The target is bacterial methylmalonyl-CoA epimerase.

Target sequence: MADRPRIAHVGIAVPDIDAALAFYRDVLGLSPGPPEQADGAIIVSLPFGDSEVELLAPLAPDGPIARFLERRGPGIHHLCYRVPDLDAALATCRAAGYRLVDEVPRAGAGGRRIAFIHPKATAGILLELTE

Starting binder: RPPKTIEEILEDFADEVGMQEQFRPKVAAEILADFAAEHPDPDDAEAFEEWMEENENVYMGFFIALYIGEEAANQ

Computed backbone of the complex, before any changes:
């Protein structure tokens, strides 16, 4: 295999994108992408080396990000790993007995194929795979 | 104050994470099965409440994954 898995992005839930952007833009010098809407969130992506930081803010006051913030406060929402072959990675997960949320890949942001691992298998971390 | 029942603890959790009705039976079933596998008395509401406080991030994450999947399928 020529490729190895990498971190695709870290999703961070925040109450206010503009406030959260100050550190990444002004201290770290990162260039934020345009705001997008997906998965019940306003998303601003920040290229960060070979990876991205995704800031996730509530799209609606009763949506999933708002509820996450009420329950957990601001913080890491999910991790996403890019793998060379998502179908193969899921087959390996099943063979090793890892619980899956998605048994087969589905469409994610930007048309990428994604699948979630069950957080019971990952110490409570919401973990997304993409290719 | 009187202790919550297991049913009340599950309802409170689902309400707090904003879980729509279509997800509640599946998430509750997984919570209860996991608790029963880890504890000798699956009807012990006090133990369940404590366990749930330690594990709610797991099931919030499971719900979020189900929610995102349904959103993508409806796009």
């Amino acid at each position: 295999m020529a490729d190895r898995p990498r971190i695709a992005h870290v999703g961070i839930a925040v109450p206010d994108i503009d406030a959260a952007l100050a550190f990444y833009r002004d201290v770290l010098g990162l260039s934020p992408g345009p705001p997008e809407q997906a998965d019940g969130a306003i998303i601003v992506s920040l290229p960060f080396g070979d990876s991205e930081v995704e800031l996730l803010a509530p799209l609606a006051p009763d949506g999933p990000i708002a509820r996450f913030l009420e329950r957990r406060g601001p913080g890491i929402h999910h991790l996403c790993y890019r793998v060379p072959d998502l179908d193969a990675a899921l087959a390996t997960c099943r063979a090793a007995g890892y619980r899956l949320v998605d048994e087969v890949p589905r469409a994610g942001a930007g048309g990428r194929r994604i699948a979630f691992i069950h957080p019971k298998a990952t110490a409570g971390i919401l973990l997304e795979l993409t290719e | 104050r009187p202790p919550k029942t297991i049913e009340e603890i599950l309802e409170d959790f689902a309400d707090e994470v904003g879980m729509q009705e279509q997800f509640r039976p599946k998430v509750a079933a997984e919570i209860l099965a996991d608790f029963a596998a880890e504890h000798p008395d699956p009807d012990d509401a006090e133990a369940f409440e404590e366990w749930m406080e330690e594990n709610e991030n797991v099931y919030m994450g499971f719900f979020i994954a189900l929610y995102i999947g349904e959103e993508a399928a409806n796009q």

All structures and mutation effects described here are computed predictions, and none has been measured.

Round 1. The template, meaning the best design so far, is at first the starting binder. On its helix 3, Leu66 grazes target Val101 and Tyr67 rests against target Pro64. Does predicted binding survive Leu66Phe+Tyr67Leu intact?

Result: No, it weakens, and the binder can no longer be placed reliably on the target. Aromatic rings stack well against proline, so losing the tyrosine may be the cost, though the bulkier Phe66 could also interfere. Neither mutation is kept.

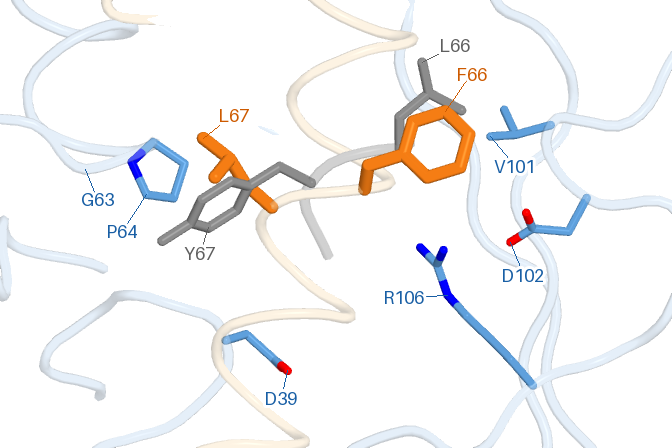
Leu66Phe+Tyr67Leu near target Pro64 and Val101, with old side chains gray, new ones orange and target residues blue. These views use one predicted model apiece and draw its polar contacts as dashes; some don't hold up in repeat predictions, and the text doesn't count them.

Round 2. Say we engineer Phe62Tyr into the binder's helix 3, where the phenylalanine lies against target Val101 and His118. Gain, loss, or no real change in predicted binding?

Result: No real change. Tyrosine meets the same partners, which suggests that the ring makes the contact and the added hydroxyl is simply tolerated. The template keeps Phe62.

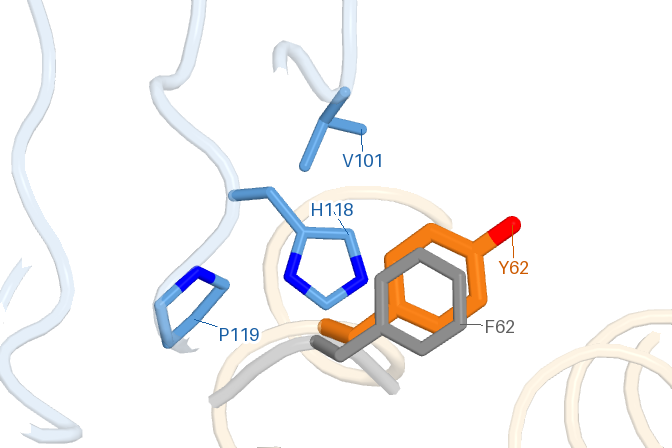
Phe62Tyr beside target Val101, His118 and Pro119.

Round 3. Binder Glu30, on helix 2, forms a salt bridge with target Arg99 and a hydrogen bond to target His118, while Ile64, on helix 3, contacts target Leu126. Should I expect Glu30Ala+Ile64Val to leave binding intact, or change it?

Result: Change it, for the worse, with no dependable complex predicted. Alanine cannot make the polar contacts and valine offers less hydrophobic surface, so either could be responsible. The template stands.

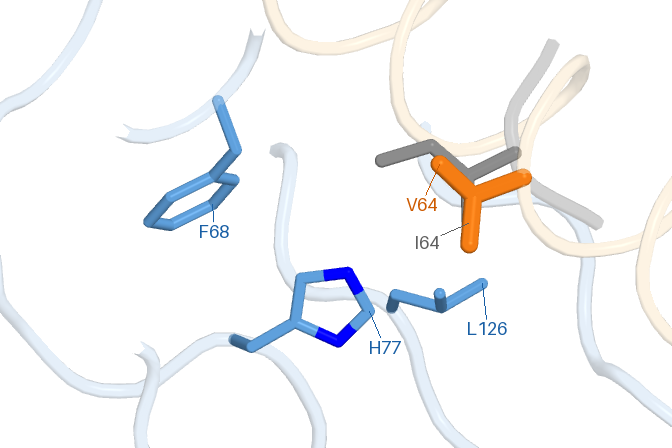
Ile64Val with target Phe68, His77 and Leu126.

Round 4. Binder Gly61, on helix 3, only brushes target Pro119 and Leu126. Does modelled binding survive Gly61Met intact?

Result: Yes, intact. Methionine reaches target Phe68, His77, Pro119 and Leu126. Binder Asn57 also gains a hydrogen bond to the backbone of target Gly124, and binder Phe62 meets target Pro119. There seems to be room for a flexible side chain, but the added contacts bring no clear advantage, and Gly61 stays.

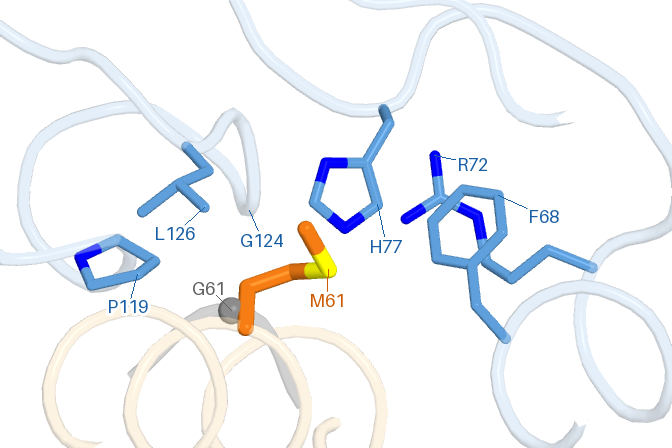
Gly61Met among target Phe68, His77, Pro119 and Leu126.

Round 5. Say we put Ala65Trp into the binder's helix 3, where the alanine nestles against target Val101 and Phe116. Gain, loss, or no real change in predicted binding?

Result: Loss. The binder has no well-defined position on the target. A space that suits a methyl group is probably too tight for an indole ring, and the template retains alanine.

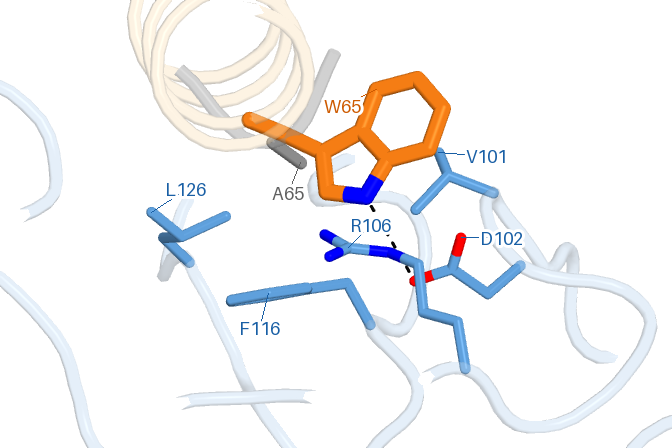
Ala65Trp near target Val101, Arg106 and Phe116.

Round 6. Binder Phe13, on helix 1, lightly touches target Arg71, and binder Ala65 sits against target Val101 and Phe116. Should I expect Phe13Leu+Ala65Tyr to leave binding intact, or change it?

Result: Change it, for the worse. The predicted placement is uncertain, and both mutations are dropped. Crowding at position 65 would agree with the tryptophan result, although Phe13Leu may contribute.

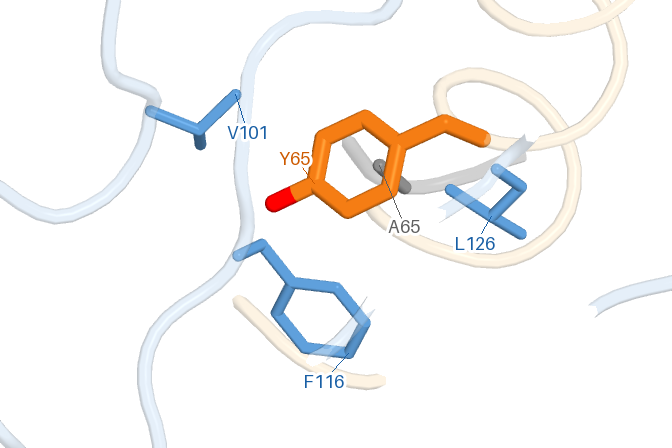
Ala65Tyr with target Val101, Phe116 and Leu126.

Round 7. Binder Glu30 pairs with target Arg99 and His118. On helix 3, Met60 lies against target Phe68, Arg71 and Arg72, and Phe62 against target Val101 and His118. Does predicted binding survive Glu30Pro+Met60Val+Phe62Tyr intact?

Result: No, it weakens, and no trustworthy arrangement emerges. Since Phe62Tyr alone is neutral, suspicion falls on the others: proline removes a charge and may disrupt helix 2, while valine has less reach than methionine. The template is unchanged.

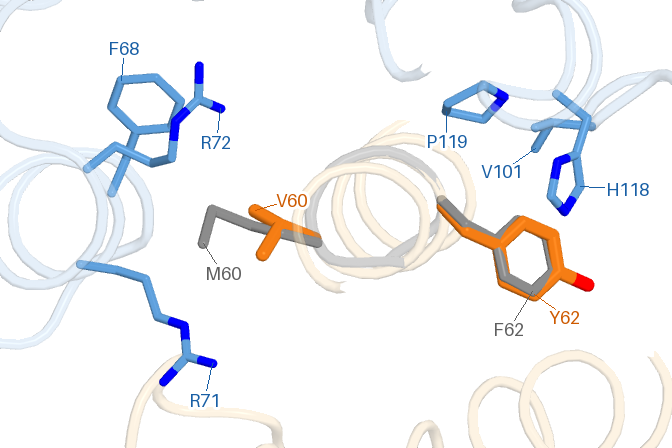
Met60Val+Phe62Tyr laid onto the earlier design's pose, near target Phe68, Arg71, Arg72, Val101 and His118.

Round 8. Say we engineer Glu30Asp+His39Phe+Phe62Tyr into the binder. Glu30 engages target Arg99 and His118, His39 is a loop residue without steady target contact, and Phe62 meets target Val101 and His118. Gain, loss, or no real change in predicted binding?

Result: Gain, and all three mutations enter the template. Asp30 keeps the salt bridge and hydrogen bond and also settles against target His118. Tyr62 keeps the same partners, and Phe39 has no lasting contact. The shorter acid may fit more snugly, but an indirect effect of the loop mutation cannot be excluded.

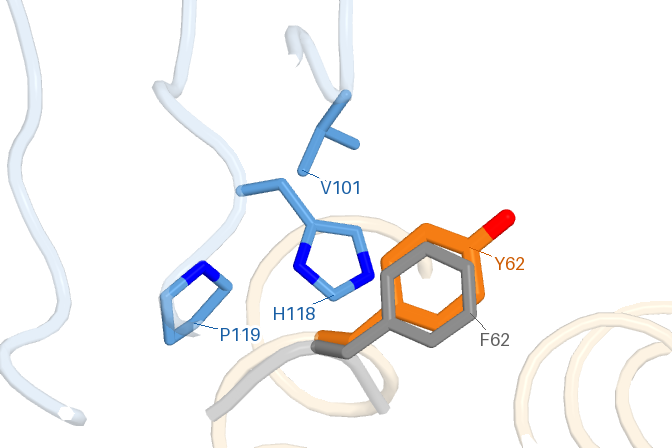
Phe62Tyr with target Val101, His118 and Pro119.

Round 9. Binder Pro3 lies in a loop with no regular target partner, while Glu56, on helix 3, forms a salt bridge with target Arg71. Should I expect Pro3Met+Glu56Ala to leave binding intact, or change it?

Result: Change it, for the better, in the prediction, and both are carried forward. Met3 finds no steady partner, and Ala56 only skims target Arg71. Binder Val17 also loses its contact with that arginine, and binder Asn57 loses a hydrogen bond to target Arg72. The contacts do not explain the gain, though alanine's preference for helices might play a part.

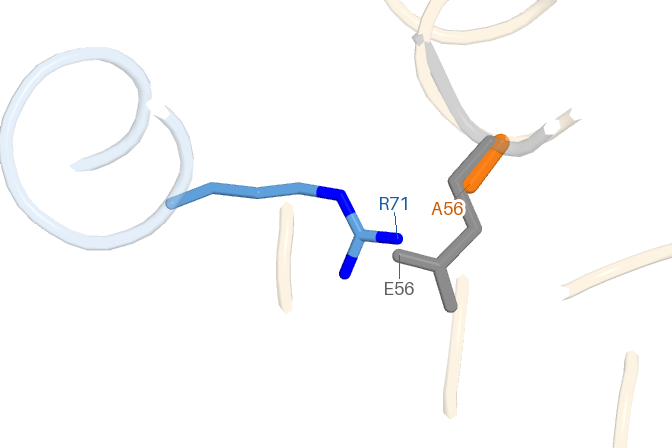
Glu56Ala beside target Arg71.

Round 10. On the binder's helix 3, Tyr59 leans on target His118, Ile68 meets target Asp39 and Phe116, and Gly69 grazes target Arg106. Does predicted binding survive Tyr59Glu+Ile68Trp+Gly69Trp intact?

Result: No, it weakens greatly, leaving the binder without a credible placement. Adjacent tryptophans may overcrowd this end of the helix, though trading the ring at 59 for a charge could also hurt. None is kept.

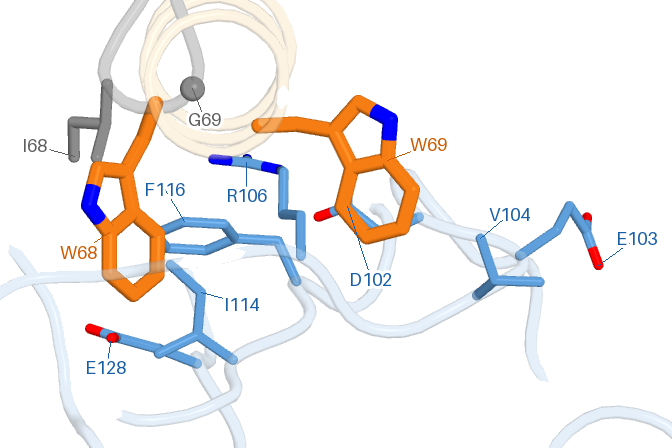
Ile68Trp+Gly69Trp laid onto the earlier design's pose, near target Arg106, Ile114 and Phe116.

Round 11. Say we introduce Ile9Arg into the binder's helix 1, where the isoleucine has no consistent target contact. Gain, loss, or no real change in modelled binding?

Result: No real change. Arginine finds no stable partner either, probably because the position lies away from the interface. Ile9 remains.

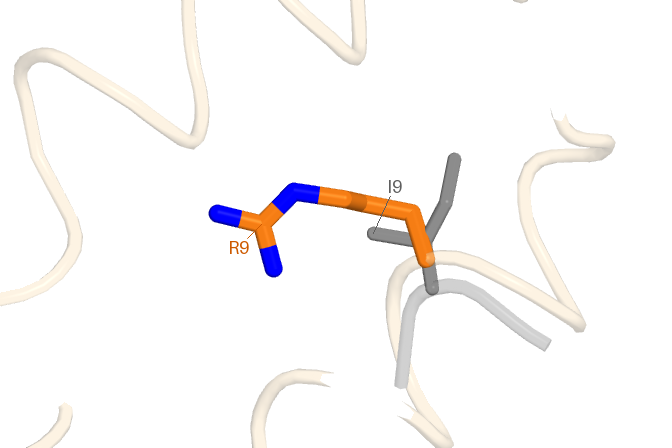
Ile9Arg, with no target residue close enough to be drawn.

Round 12. Binder Met60 lies against target Phe68, Arg71 and Arg72. Should I expect Met60Glu to leave binding intact, or change it?

Result: Change it, for the better, as modelled, and Glu60 joins the template. It still lies along target Arg71 and now forms salt bridges with that residue and Arg72. Binder Val17 regains contact with target Arg71, while binder Glu16 loses its bridge there and Tyr59 eases away from target His118. A negative charge probably suits these neighboring arginines better than a neutral side chain does.

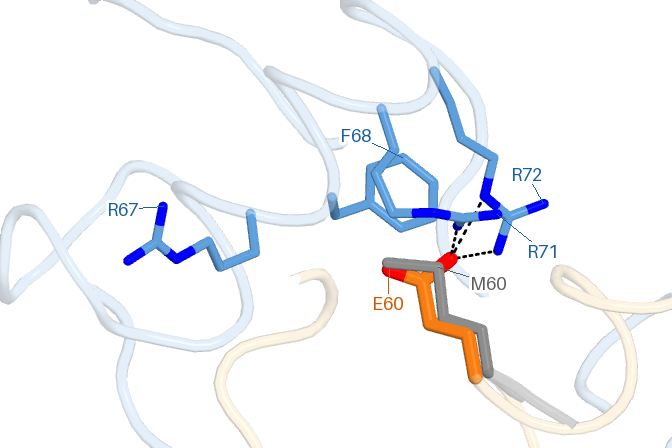
Met60Glu among target Arg67, Phe68, Arg71 and Arg72.

Round 13. On the binder's helix 3, Val58 contacts target Pro119 and Lys120, and Ile64 contacts target His77 and Leu126. Binder Ala65 meets target Val101 and Phe116, with a backbone hydrogen bond to target Arg106. Does predicted binding survive Val58Thr+Ile64Ser+Ala65Tyr intact?

Result: No, it weakens sharply, and the complex cannot be modelled with confidence. Making positions 58 and 64 polar while enlarging 65 plausibly spoils a close hydrophobic fit, but the effects cannot be separated. The template stands.

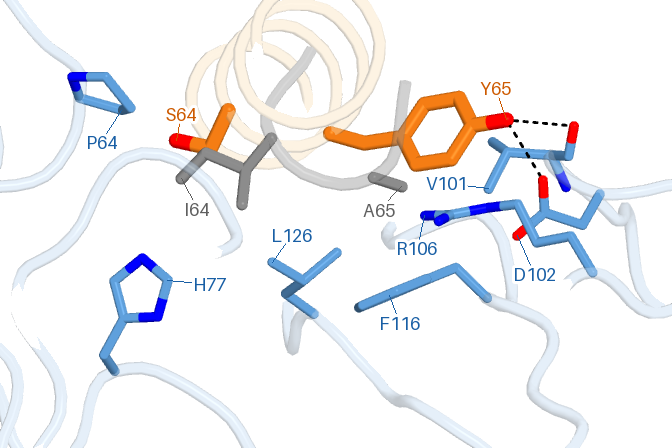
Ile64Ser+Ala65Tyr near target His77, Val101, Phe116 and Leu126.

Round 14. Say we build Trp51Glu+Val58Phe+Gly61Leu into the binder's helix 3. Trp51 brushes target Lys120, Val58 rests on target Pro119 and Lys120, and Gly61 skims target Pro119 and Leu126. Gain, loss, or no real change in predicted binding?

Result: Loss, a large one, and all three are discarded. Glu51 has no steady contact, Phe58 adds target Gly124, and Leu61 reaches target Arg72, Pro119, Gly124 and Leu126. Target Lys120 swaps its salt bridge from binder Glu38 to Asp34, and binder Asn57 loses its hold on target Arg71 and Arg72. The combined bulk may shift the helix, or losing tryptophan may destabilize the binder. Size at 61 is an incomplete explanation, since methionine is tolerated there.

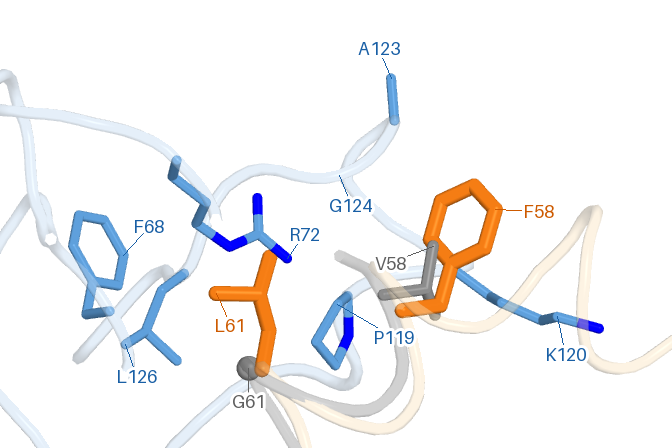
Val58Phe+Gly61Leu near target Arg72, Pro119, Lys120, Gly124 and Leu126.

Round 15. Binder Asp30 bridges to target Arg99 and hydrogen-bonds to target His118. Binder Asn57, on helix 3, hydrogen-bonds to target Arg71 and lies against target Arg72. Should I expect Asp30Ile+Asn57Gln to leave binding intact, or change it?

Result: Change it, much for the worse, in the prediction. Ile30 only grazes the former partners. Gln57 contacts target Arg72 and Gly124, with its hydrogen bond now going to the Gly124 backbone, and binder Glu16 regains its bridge to target Arg71. Losing the acid at 30 is a likely cost, though Gln57 may share the blame. Neither is adopted.

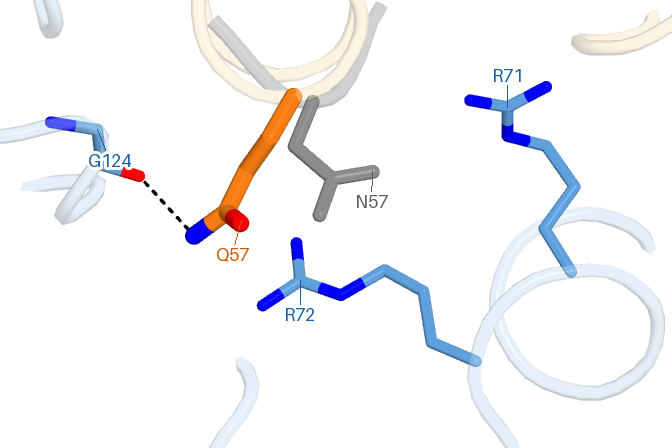
Asn57Gln with target Arg71, Arg72 and Gly124.

Round 16. Binder Tyr59 now makes only glancing contact with target His118 and Lys120. Does computed binding survive Tyr59Trp intact?

Result: No, it weakens. Trp59 presses against target His118, and binder Asp34 gains a bridge to target Lys120. However, binder Asp30 loses its bonds to target Arg99 and His118, and binder Val17 leaves target Arg71. The larger ring appears to displace interactions worth more than those it adds, and Tyr59 stays.

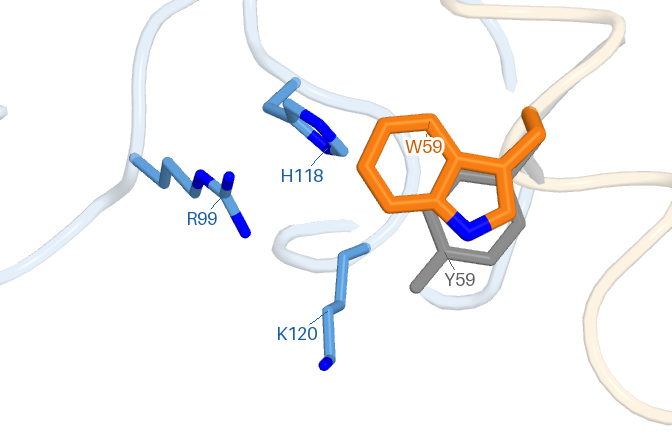
Tyr59Trp beside target Arg99, His118 and Lys120.

Round 17. Say we engineer Glu16Gln+Asp30Gln+Ala72Phe into the binder. Glu16, on helix 1, skims target Arg67 and Arg71; Asp30 pairs with target Arg99 and His118; and Ala72, on helix 3, brushes target Ala107 and Gly108. Gain, loss, or no real change in predicted binding?

Result: Loss, by a wide margin, so the template holds. Gln16 remains peripheral, Phe72 lies against target Gly108 and Ala109, and binder Val17 loses target Arg71. Gln30 preserves the hydrogen bond to target His118 but not the salt bridge. This hints that charge matters at 30, although the mutation is not tested alone.

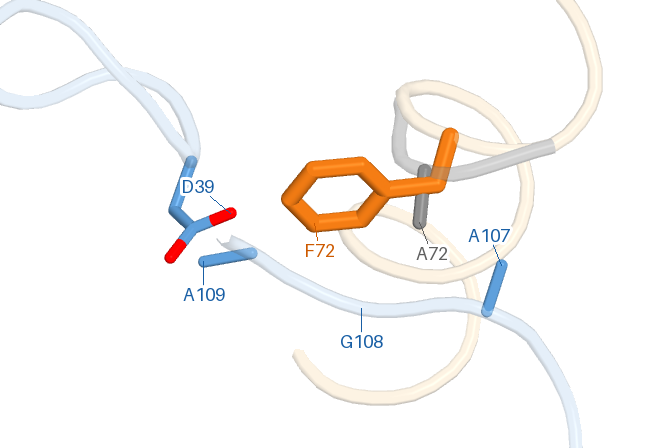
Ala72Phe near target Ala107, Gly108 and Ala109.

The best design overall is the template from round 12, carrying Pro3Met+Glu30Asp+His39Phe+Glu56Ala+Met60Glu+Phe62Tyr. It is predicted to bind far better than the starting binder, with a confidently modelled interface.

Final binder: RPMKTIEEILEDFADEVGMQEQFRPKVAADILADFAAEFPDPDDAEAFEEWMEENANVYEGYFIALYIGEEAANQ

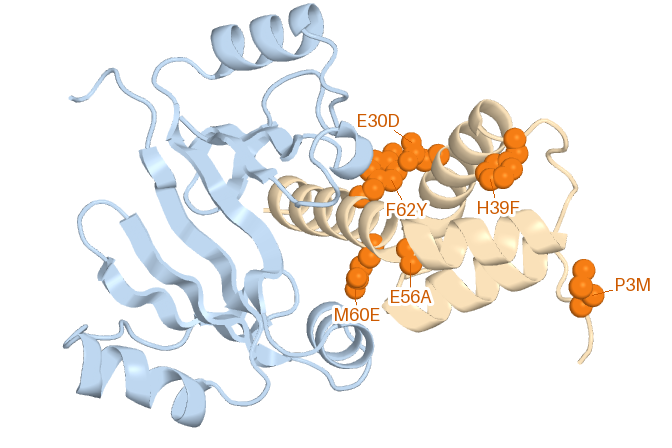
The whole final complex, with the target pale blue, the binder pale orange and side chains that differ from the start as orange spheres.

The predictions favor a binder that surrounds a closely fitting hydrophobic helix with acids facing the target's basic residues. Binder Glu60 pairs with target Arg71 and Arg72, and it is the only gain traced to a single mutation. On helix 2, Asp30 and Asp34 pair with target Arg99, and Glu38 with target Lys120. Every variant lacking an acid at 30 fares worse, though each carries other mutations too. Not every salt bridge is needed, since the one from binder Glu56 disappears in an improved design.

Along binder helix 3, the favored design has aliphatic side chains at 58, 64 and 68, facing target Pro119, Leu126 and Phe116 respectively. It has an aromatic ring at 62 against target Val101 and His118, rings at 63 and 67 against target Pro64, and a small alanine at 65. The predictions argue against large rings at 65 and tryptophan at 59, and against combinations that add several bulky or polar side chains to this face, even when new contacts appear.